Side-chain changes in a nanobody designed against RimM

The target was ribosome maturation factor RimM from Chloroflexota, possibly a single domain of it: MVVGKLRHPHGVRGEILLEVITDFPERLQPGVTVLVGEEHQPLRILSRRGHNKGLLVRFNEYTTPETVGVLRNSLVYVTTSDRPPLPEGEYYHHQLLWLRVLDDDGHDLGRIIEILSTGANDIYVVRGESGPDILLPAIDAVIREIDLENGLIHAHLLPGLI

The starting nanobody, numbered sequentially along its chain, was: QVQLQESGGGLVQPGGSLRLSCAASGDLFLMNSVGWYRQAPGHQRELVAVKDRHGNTDYTESVKGRFTISRDNARKMVYLQMNSLKPEDTAVYYCNAKRELLYYGENIVYNYWGQGTQVTVSS

In silico complex, binder last:
């Protein structure tokens, strides 16, 4: 996944301007290894600081303006597994899909096959062994626990919900 | 939300074969069932074949052994293979996909239909 494009060297310590393309530039922290250029050369971010056109970064492997200048116009990549973690209580949809949903009594309601985004809350579409797919609002009153480690969601079924 | 488009209809002699295709604009995995219906002039639209989400199939009696419903989820296609065609099979054939949802105790059914394709079996 492309996250940015290297522009020109900046200053005398080997900083280079990174034009940011990703919506998640916070993943580009010191100590992170990114892939640079057509050959996907692994380079470790040594430092970063803000700039009005992106980020000024230094790579561990390039410490002078003369050496880092060879990276000009190179694209910067990360793997999709490097997406930033969300704040506590927030999840990417791909983390929730196919999780098993249990009610308060431990009954298996089925698995999440789709998540519908609304303006107020998400809705989980849960497919059991038979019958219609069940729509559960993703609100605290209904979704009591999300256990990614065990692949489970514990749901409280409000009266009339199913 | 889901658009369906049929193709493959036409004129065929008795005993001949046709394969109808239905292209879907959405993910067929999300549907509870897919199927084919037909409507002859002066008749109500009738079920021909259905395939549920578990892969179970059902056919109207008059086409059993002659017609086969299938689907290709990767290509988002539903098919109807029609063999040993008879003049009484003449009709407009419609692709159908059905989604059944339960929300706050209410059963909500969405039926998606194609525009239909004419199958004519000459007498």
């Amino acid at each position: 996944m492309v996250v940015g494009k290297l522009r020109h060297p900046h200053g005398v310590r080997g900083e280079i301007l990174l034009e940011v393309i990703t919506d998640f530039p916070e993943r580009l922290q010191p100590g992170v290894t990114v892939l640079v250029g057509e050959e996907h050369q692994p380079l470790r971010i040594l430092s970063r600081r803000g700039h009005n056109k992106g980020l000024l970064v230094r790579f561990n492997e390039y410490t002078t303006p003369e050496t880092v200048g060879v990276l000009r116009n190179s694209l910067v990549y990360v793997t999709t597994s490097d997406r930033p973690p969300l704040p506590e209580g927030e999840y990417y949809h791909h983390q929730l899909l196919w999780l098993r949903v249990l009610d308060d009594d431990g009954h298996d309601l089925g698995r999440i096959i789709e998540i519908l985004s609304t303006g107020a809350n998400d809705i989980y579409v849960v497919r059991g062994e038979s019958g219609p797919d069940i729509l559960l609002p993703a609100i605290d009153a209904v979704i009591r626990e999300i256990d990614l480690e065990n692949g489970l969601i514990h749901a409280h079924l409000l009266p009339g919900l199913i | 939300q889901v658009q369906l488009q049929e193709s493959g209809g036409g004129l065929v002699q008795p005993g001949g074969s046709l394969r109808l295709s239905c292209a879907a604009s959405g993910d067929l995995f999300l549907m509870n069932s897919v199927g084919w219906y037909r409507q002859a002039p002066g008749h109500q639209r009738e079920l021909v074949a259905v395939k549920d989400r578990h892969g179970n199939t059902d056919y109207t009696e008059s086409v059993k052994g002659r017609f086969t419903i299938s689907r290709d989820n990767a290509r988002k296609m539903v098919y109807l293979q029609m063999n040993s065609l008879k003049p009484e099979d003449t009709a407009v054939y419609y692709c159908n996909a059905k989604r059944e949802l339960l929300y706050y105790g209410e059963n909500i059914v969405y039926n998606y239909w194609g525009q239909g394709t004419q199958v004519t079996v000459s007498s």

All structures and binding outcomes described here were predicted by computation, and none was measured.

The first trial put phenylalanine in place of Tyr104 in the binder's CDR3 and ranked about the same as the starting design, which remained the reference, or best design so far. Both rings lay against target Leu161, although the variant lacked the backbone hydrogen bond to that residue. The tyrosine hydroxyl appeared to contribute little.

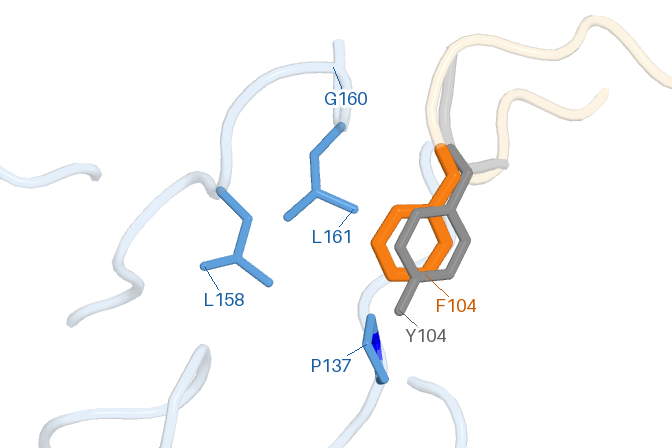
Phenylalanine (orange) in place of Tyr104 (gray), with target Pro137, Leu158, Gly160 and Leu161 in blue. Only one of the repeated predictions is pictured each time, with dashes for its possible hydrogen bonds; the text counts only contacts that most of the models share.

Glutamate in place of Met31, in CDR1, ranked far worse. The methionine had only grazed target Arg127, and the variant could not be placed reliably on the target. So slight an original contact did not explain so large a loss.

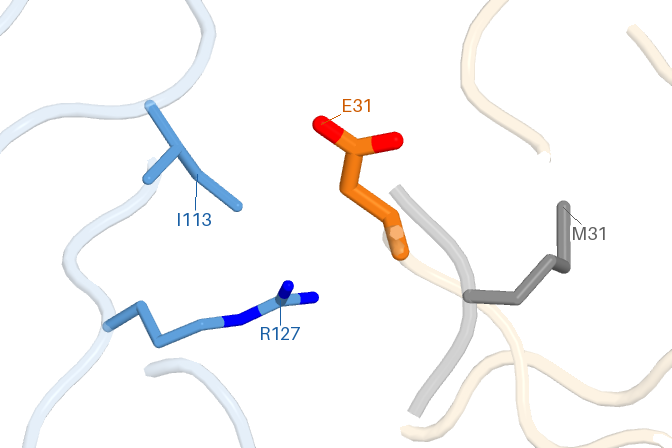
Glutamate in place of Met31, with target Ile113 and Arg127.

The third trial combined serine in place of Asn32 in CDR1 with proline in place of Leu101 in CDR3, and ranked far worse. Asn32 had lightly touched target Arg127, Gly131 and Asp133, while Leu101 had rested on target Leu135. No dependable complex emerged. Proline may have distorted the CDR3 backbone where it paired with the target, but the two changes were not separated.

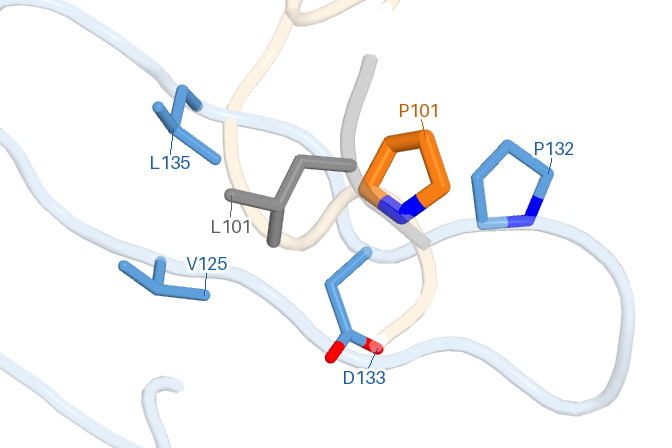
Proline in place of Leu101, overlaid on the earlier pose, with target Val125, Pro132, Asp133 and Leu135.

With alanine in place of Leu101 and arginine in place of Asn107, both in CDR3, the design ranked worse. Its position on the target was uncertain. Alanine removed most of the side chain that had met target Leu135, whereas Asn107 had only brushed target Pro132. Lost nonpolar packing was a plausible cause, though the arginine could also have contributed.

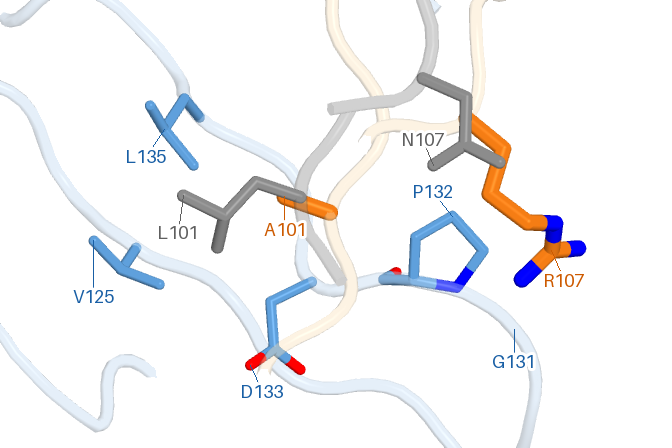
Alanine in place of Leu101 and arginine in place of Asn107, overlaid on the earlier pose, with target Val125, Pro132 and Leu135.

Phenylalanine in place of Leu101 ranked better and became the reference. The ring kept the contact with target Leu135 and also reached Val125 and Asp133, suggesting that it covered the face of these target strands more fully. Binder Arg99 gained a salt bridge to target Asp133 while coming near the like charge of target Arg127. The gain came even though binder Arg53 lost its hydrogen bond to target Gly131 and binder Leu102 lost its packing against target Pro132 and Ile134.

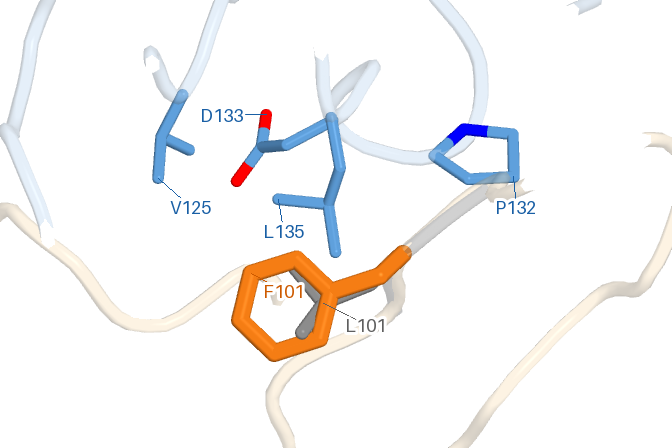
Phenylalanine in place of Leu101, with target Val125, Pro132, Asp133 and Leu135.

The sixth trial, valine in place of Leu30 in CDR1, ranked worse than the Phe101 reference. The backbone hydrogen bond to target Arg127 survived, but packing against target Ile113 and Glu114 disappeared. Valine was probably too short to reach this patch, and the return of the bond between binder Arg53 and target Gly131 did not compensate.

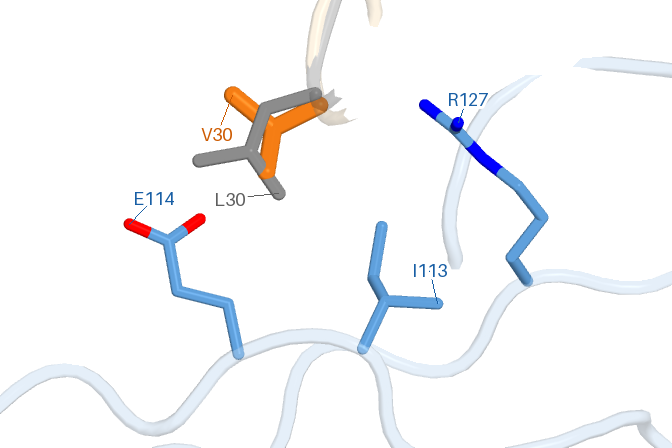
Valine in place of Leu30, with target Ile113, Glu114 and Arg127.

Asparagine in place of His54 in CDR2, together with phenylalanine in place of Tyr104, ranked better, and both changes were carried forward. Asn54 hydrogen-bonded to the backbone of target Glu129 as histidine had, and Phe104 preserved the contacts with target Leu161. Binder Arg53 now lay against target Ser130 and bonded to the backbone of Gly131. Since Phe104 alone had been neutral, the CDR2 change was the likelier source of the gain, although that earlier test used a different background.

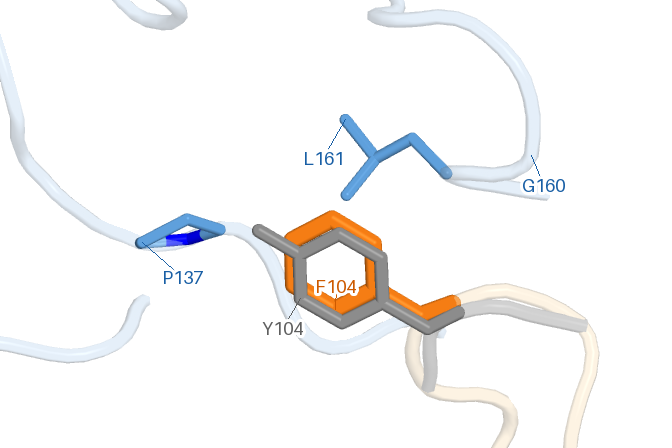
Phenylalanine in place of Tyr104, with target Pro137, Gly160 and Leu161.

The eighth trial introduced phenylalanine in place of Glu100 and histidine in place of Leu102, both in CDR3, and ranked far worse. The backbone hydrogen bonds to target Asp133 and Leu135 persisted, as did packing against target Pro132 and Ile162, and His102 added a contact of its own with Pro132. The contacts therefore did not account for the drop.

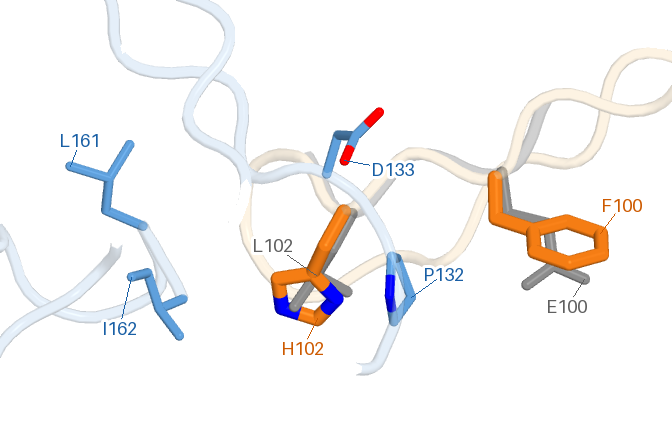
Phenylalanine in place of Glu100 and histidine in place of Leu102, with the old binder overlaid on the new pose beside target Pro132, Asp133 and Ile162.

Histidine in place of Arg99, in CDR3, ranked far worse. Arginine had formed salt bridges with target Glu114 and Asp133, and without it no reliable binding arrangement was predicted. Histidine is shorter and mostly uncharged at neutral pH, so it was probably unable to link these acidic residues.

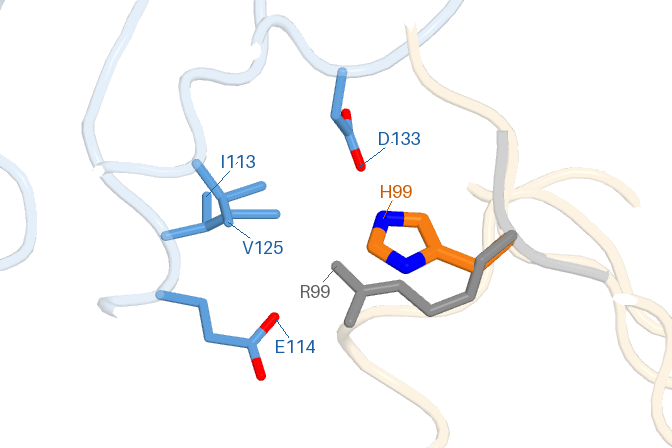
Histidine in place of Arg99, overlaid on the earlier pose, with target Ile113, Glu114, Val125 and Asp133.

With tyrosine in place of Phe101, the design ranked worse. The ring still met target Val125 and Leu135 but no longer touched Asp133. The added hydroxyl may have been awkward to accommodate on this largely nonpolar surface, and phenylalanine was retained.

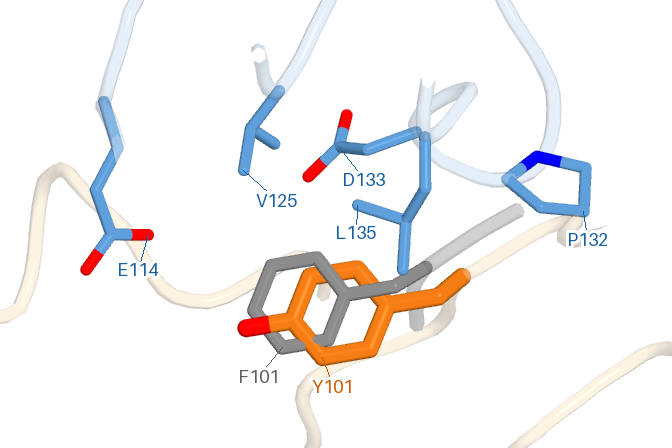
Tyrosine in place of Phe101, with the old binder overlaid on the new pose beside target Glu114, Val125, Asp133 and Leu135.

The eleventh trial paired phenylalanine in place of Tyr103 with tyrosine in place of Phe104, and ranked about level with the reference, which was kept. In CDR3, residue 103 still lay against target Leu135, and residue 104 kept its packing and backbone bond with target Leu161. A hydroxyl seemed to matter little on either ring.

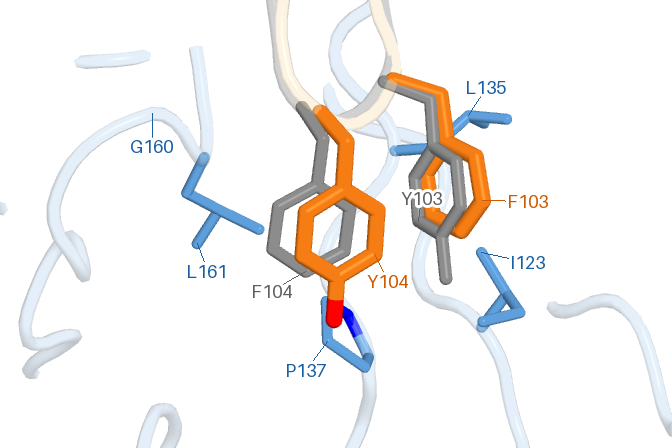
Phenylalanine in place of Tyr103 and tyrosine in place of Phe104, with target Ile123, Leu135, Pro137 and Leu161.

Tryptophan in place of both Tyr103 and Phe104 ranked better, giving a new reference. Trp103 extended beyond target Leu135 to Ile123 and Pro137, while Trp104 added target Leu158 and Gly160 to the existing contact with Leu161. Binder Asn32 also gained a hydrogen bond to target Asp133. The larger rings probably buried more of this broad hydrophobic surface, but neither was tested alone.

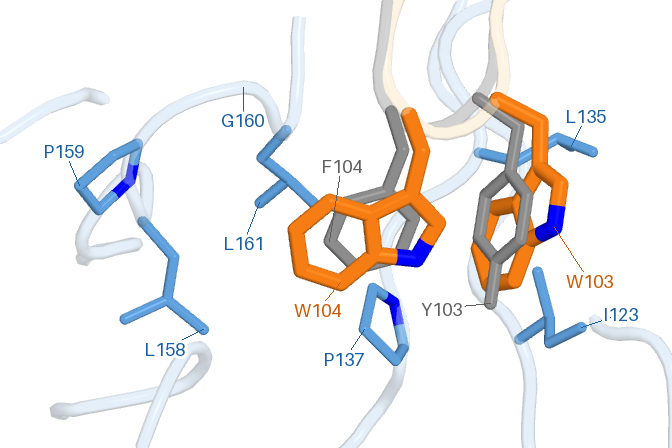
Tryptophan in place of Tyr103 and Phe104, with target Ile123, Leu135, Pro137, Leu158, Gly160 and Leu161.

A variant with aspartate in place of both Asn32 and Leu102 ranked far worse. In the reference, Asn32 had bonded to target Asp133 and Leu102 had nestled against target Ile134 and Ile162, but the variant yielded no trustworthy complex. Either repulsion from target Asp133 or the cost of placing a charge against the isoleucines could have been responsible.

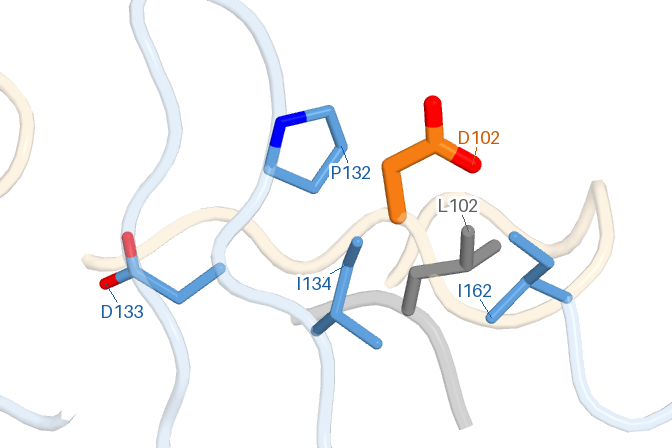
Aspartate in place of Leu102, overlaid on the earlier pose, with target Pro132, Asp133, Ile134 and Ile162.

The fourteenth trial, histidine in place of Asn32 with alanine in place of Leu102, ranked far worse. The binder shifted on the target, and His32 formed hydrogen bonds with target Gly131 and Asp133. Ala102 maintained the backbone pairing but lost the packing against target Ile134 and Ile162. Every variant lacking Leu102 had fallen sharply, which suggested a need for its nonpolar bulk, although each carried a second change.

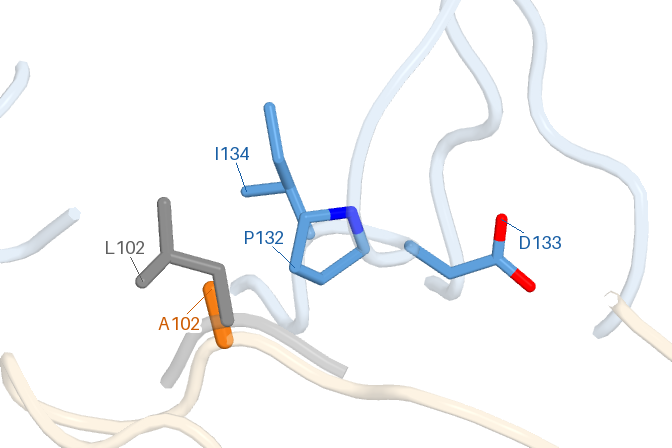
Alanine in place of Leu102, with the old binder overlaid on the new pose beside target Pro132, Asp133 and Ile134.

Lysine in place of Arg99 ranked worse. It kept the salt bridge to target Glu114 but lost the one to Asp133, and no longer sitting near target Arg127 did not make up the difference. The loss was milder than with histidine, suggesting that positive charge helped and that arginine's broad guanidinium group was better able to span both acids.

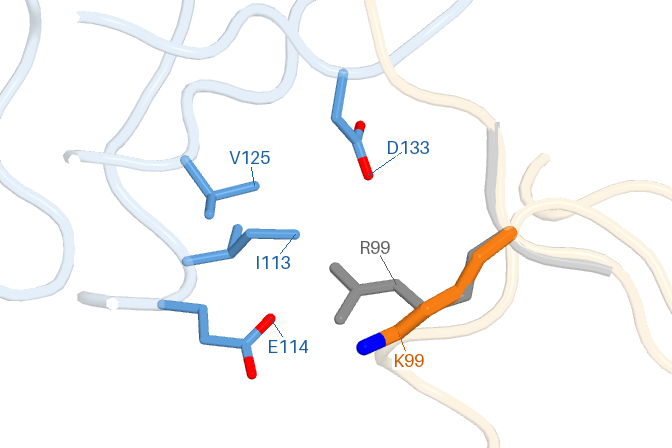
Lysine in place of Arg99, with target Ile113, Glu114, Val125 and Asp133.

With asparagine in place of Phe101, the design ranked far worse. The ring had covered target Val125, Asp133 and Leu135, and the variant could not be positioned with confidence. A small polar amide was presumably a poor match for this surface, consistent with the lesser penalty for tyrosine, which added polarity but kept the ring.

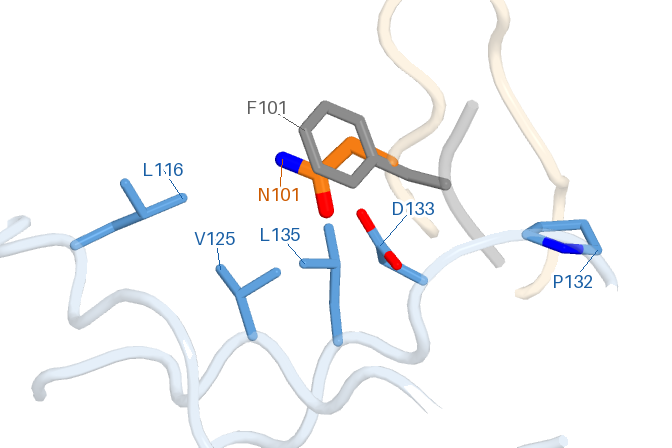
Asparagine in place of Phe101, overlaid on the earlier pose, with target Leu116, Val125, Asp133 and Leu135.

The best design overall came from the twelfth trial and ranked far better than the start. It carried Asn54, Phe101, Trp103 and Trp104, and its interface was predicted with confidence.

Its sequence was: QVQLQESGGGLVQPGGSLRLSCAASGDLFLMNSVGWYRQAPGHQRELVAVKDRNGNTDYTESVKGRFTISRDNARKMVYLQMNSLKPEDTAVYYCNAKREFLWWGENIVYNYWGQGTQVTVSS

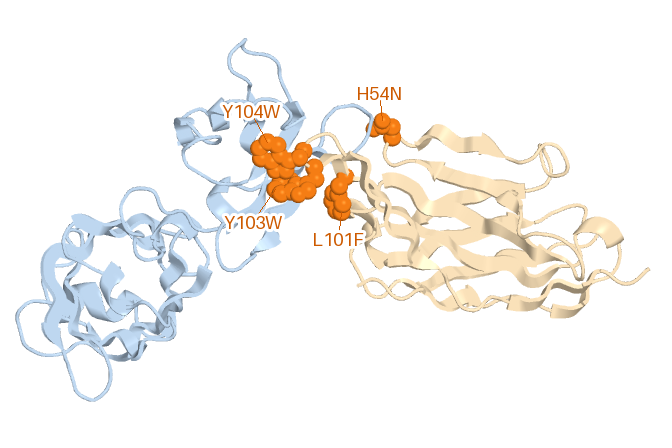
The final complex, with the target in pale blue, the binder in pale orange and the side chains that differ from the start as orange spheres.

Taken together, the predictions favored a CDR3 that paired its backbone with the target, through binder residues 100 and 102 along target Asp133 and Leu135, and through binder residues 104 and 105 at target Leu161 and Gly160. Within that loop they preferred arginine at 99 to bridge target Glu114 and Asp133, and phenylalanine at 101 to cover target Val125 and Leu135. Tryptophans at 103 and 104 were favored as a pair over the target surface formed by Ile123, Pro137, Leu158 and Leu161. Leucine at 102, against target Ile134 and Ile162, also appeared important, though only combined changes tested it.

Outside CDR3, the favored design set binder Phe29 and Leu30 against the target patch of Trp98, Ile113 and Glu114. Binder Asn32 bonded to target Asp133, and the polar Arg53 and Asn54 engaged the backbone of the target loop from Gly128 to Gly131. The predictions disfavored valine at binder position 30, glutamate at 31, lysine or histidine at 99, and added polarity at 101. With less certainty, they also argued against proline or alanine at 101 and small, polar or charged side chains at 102.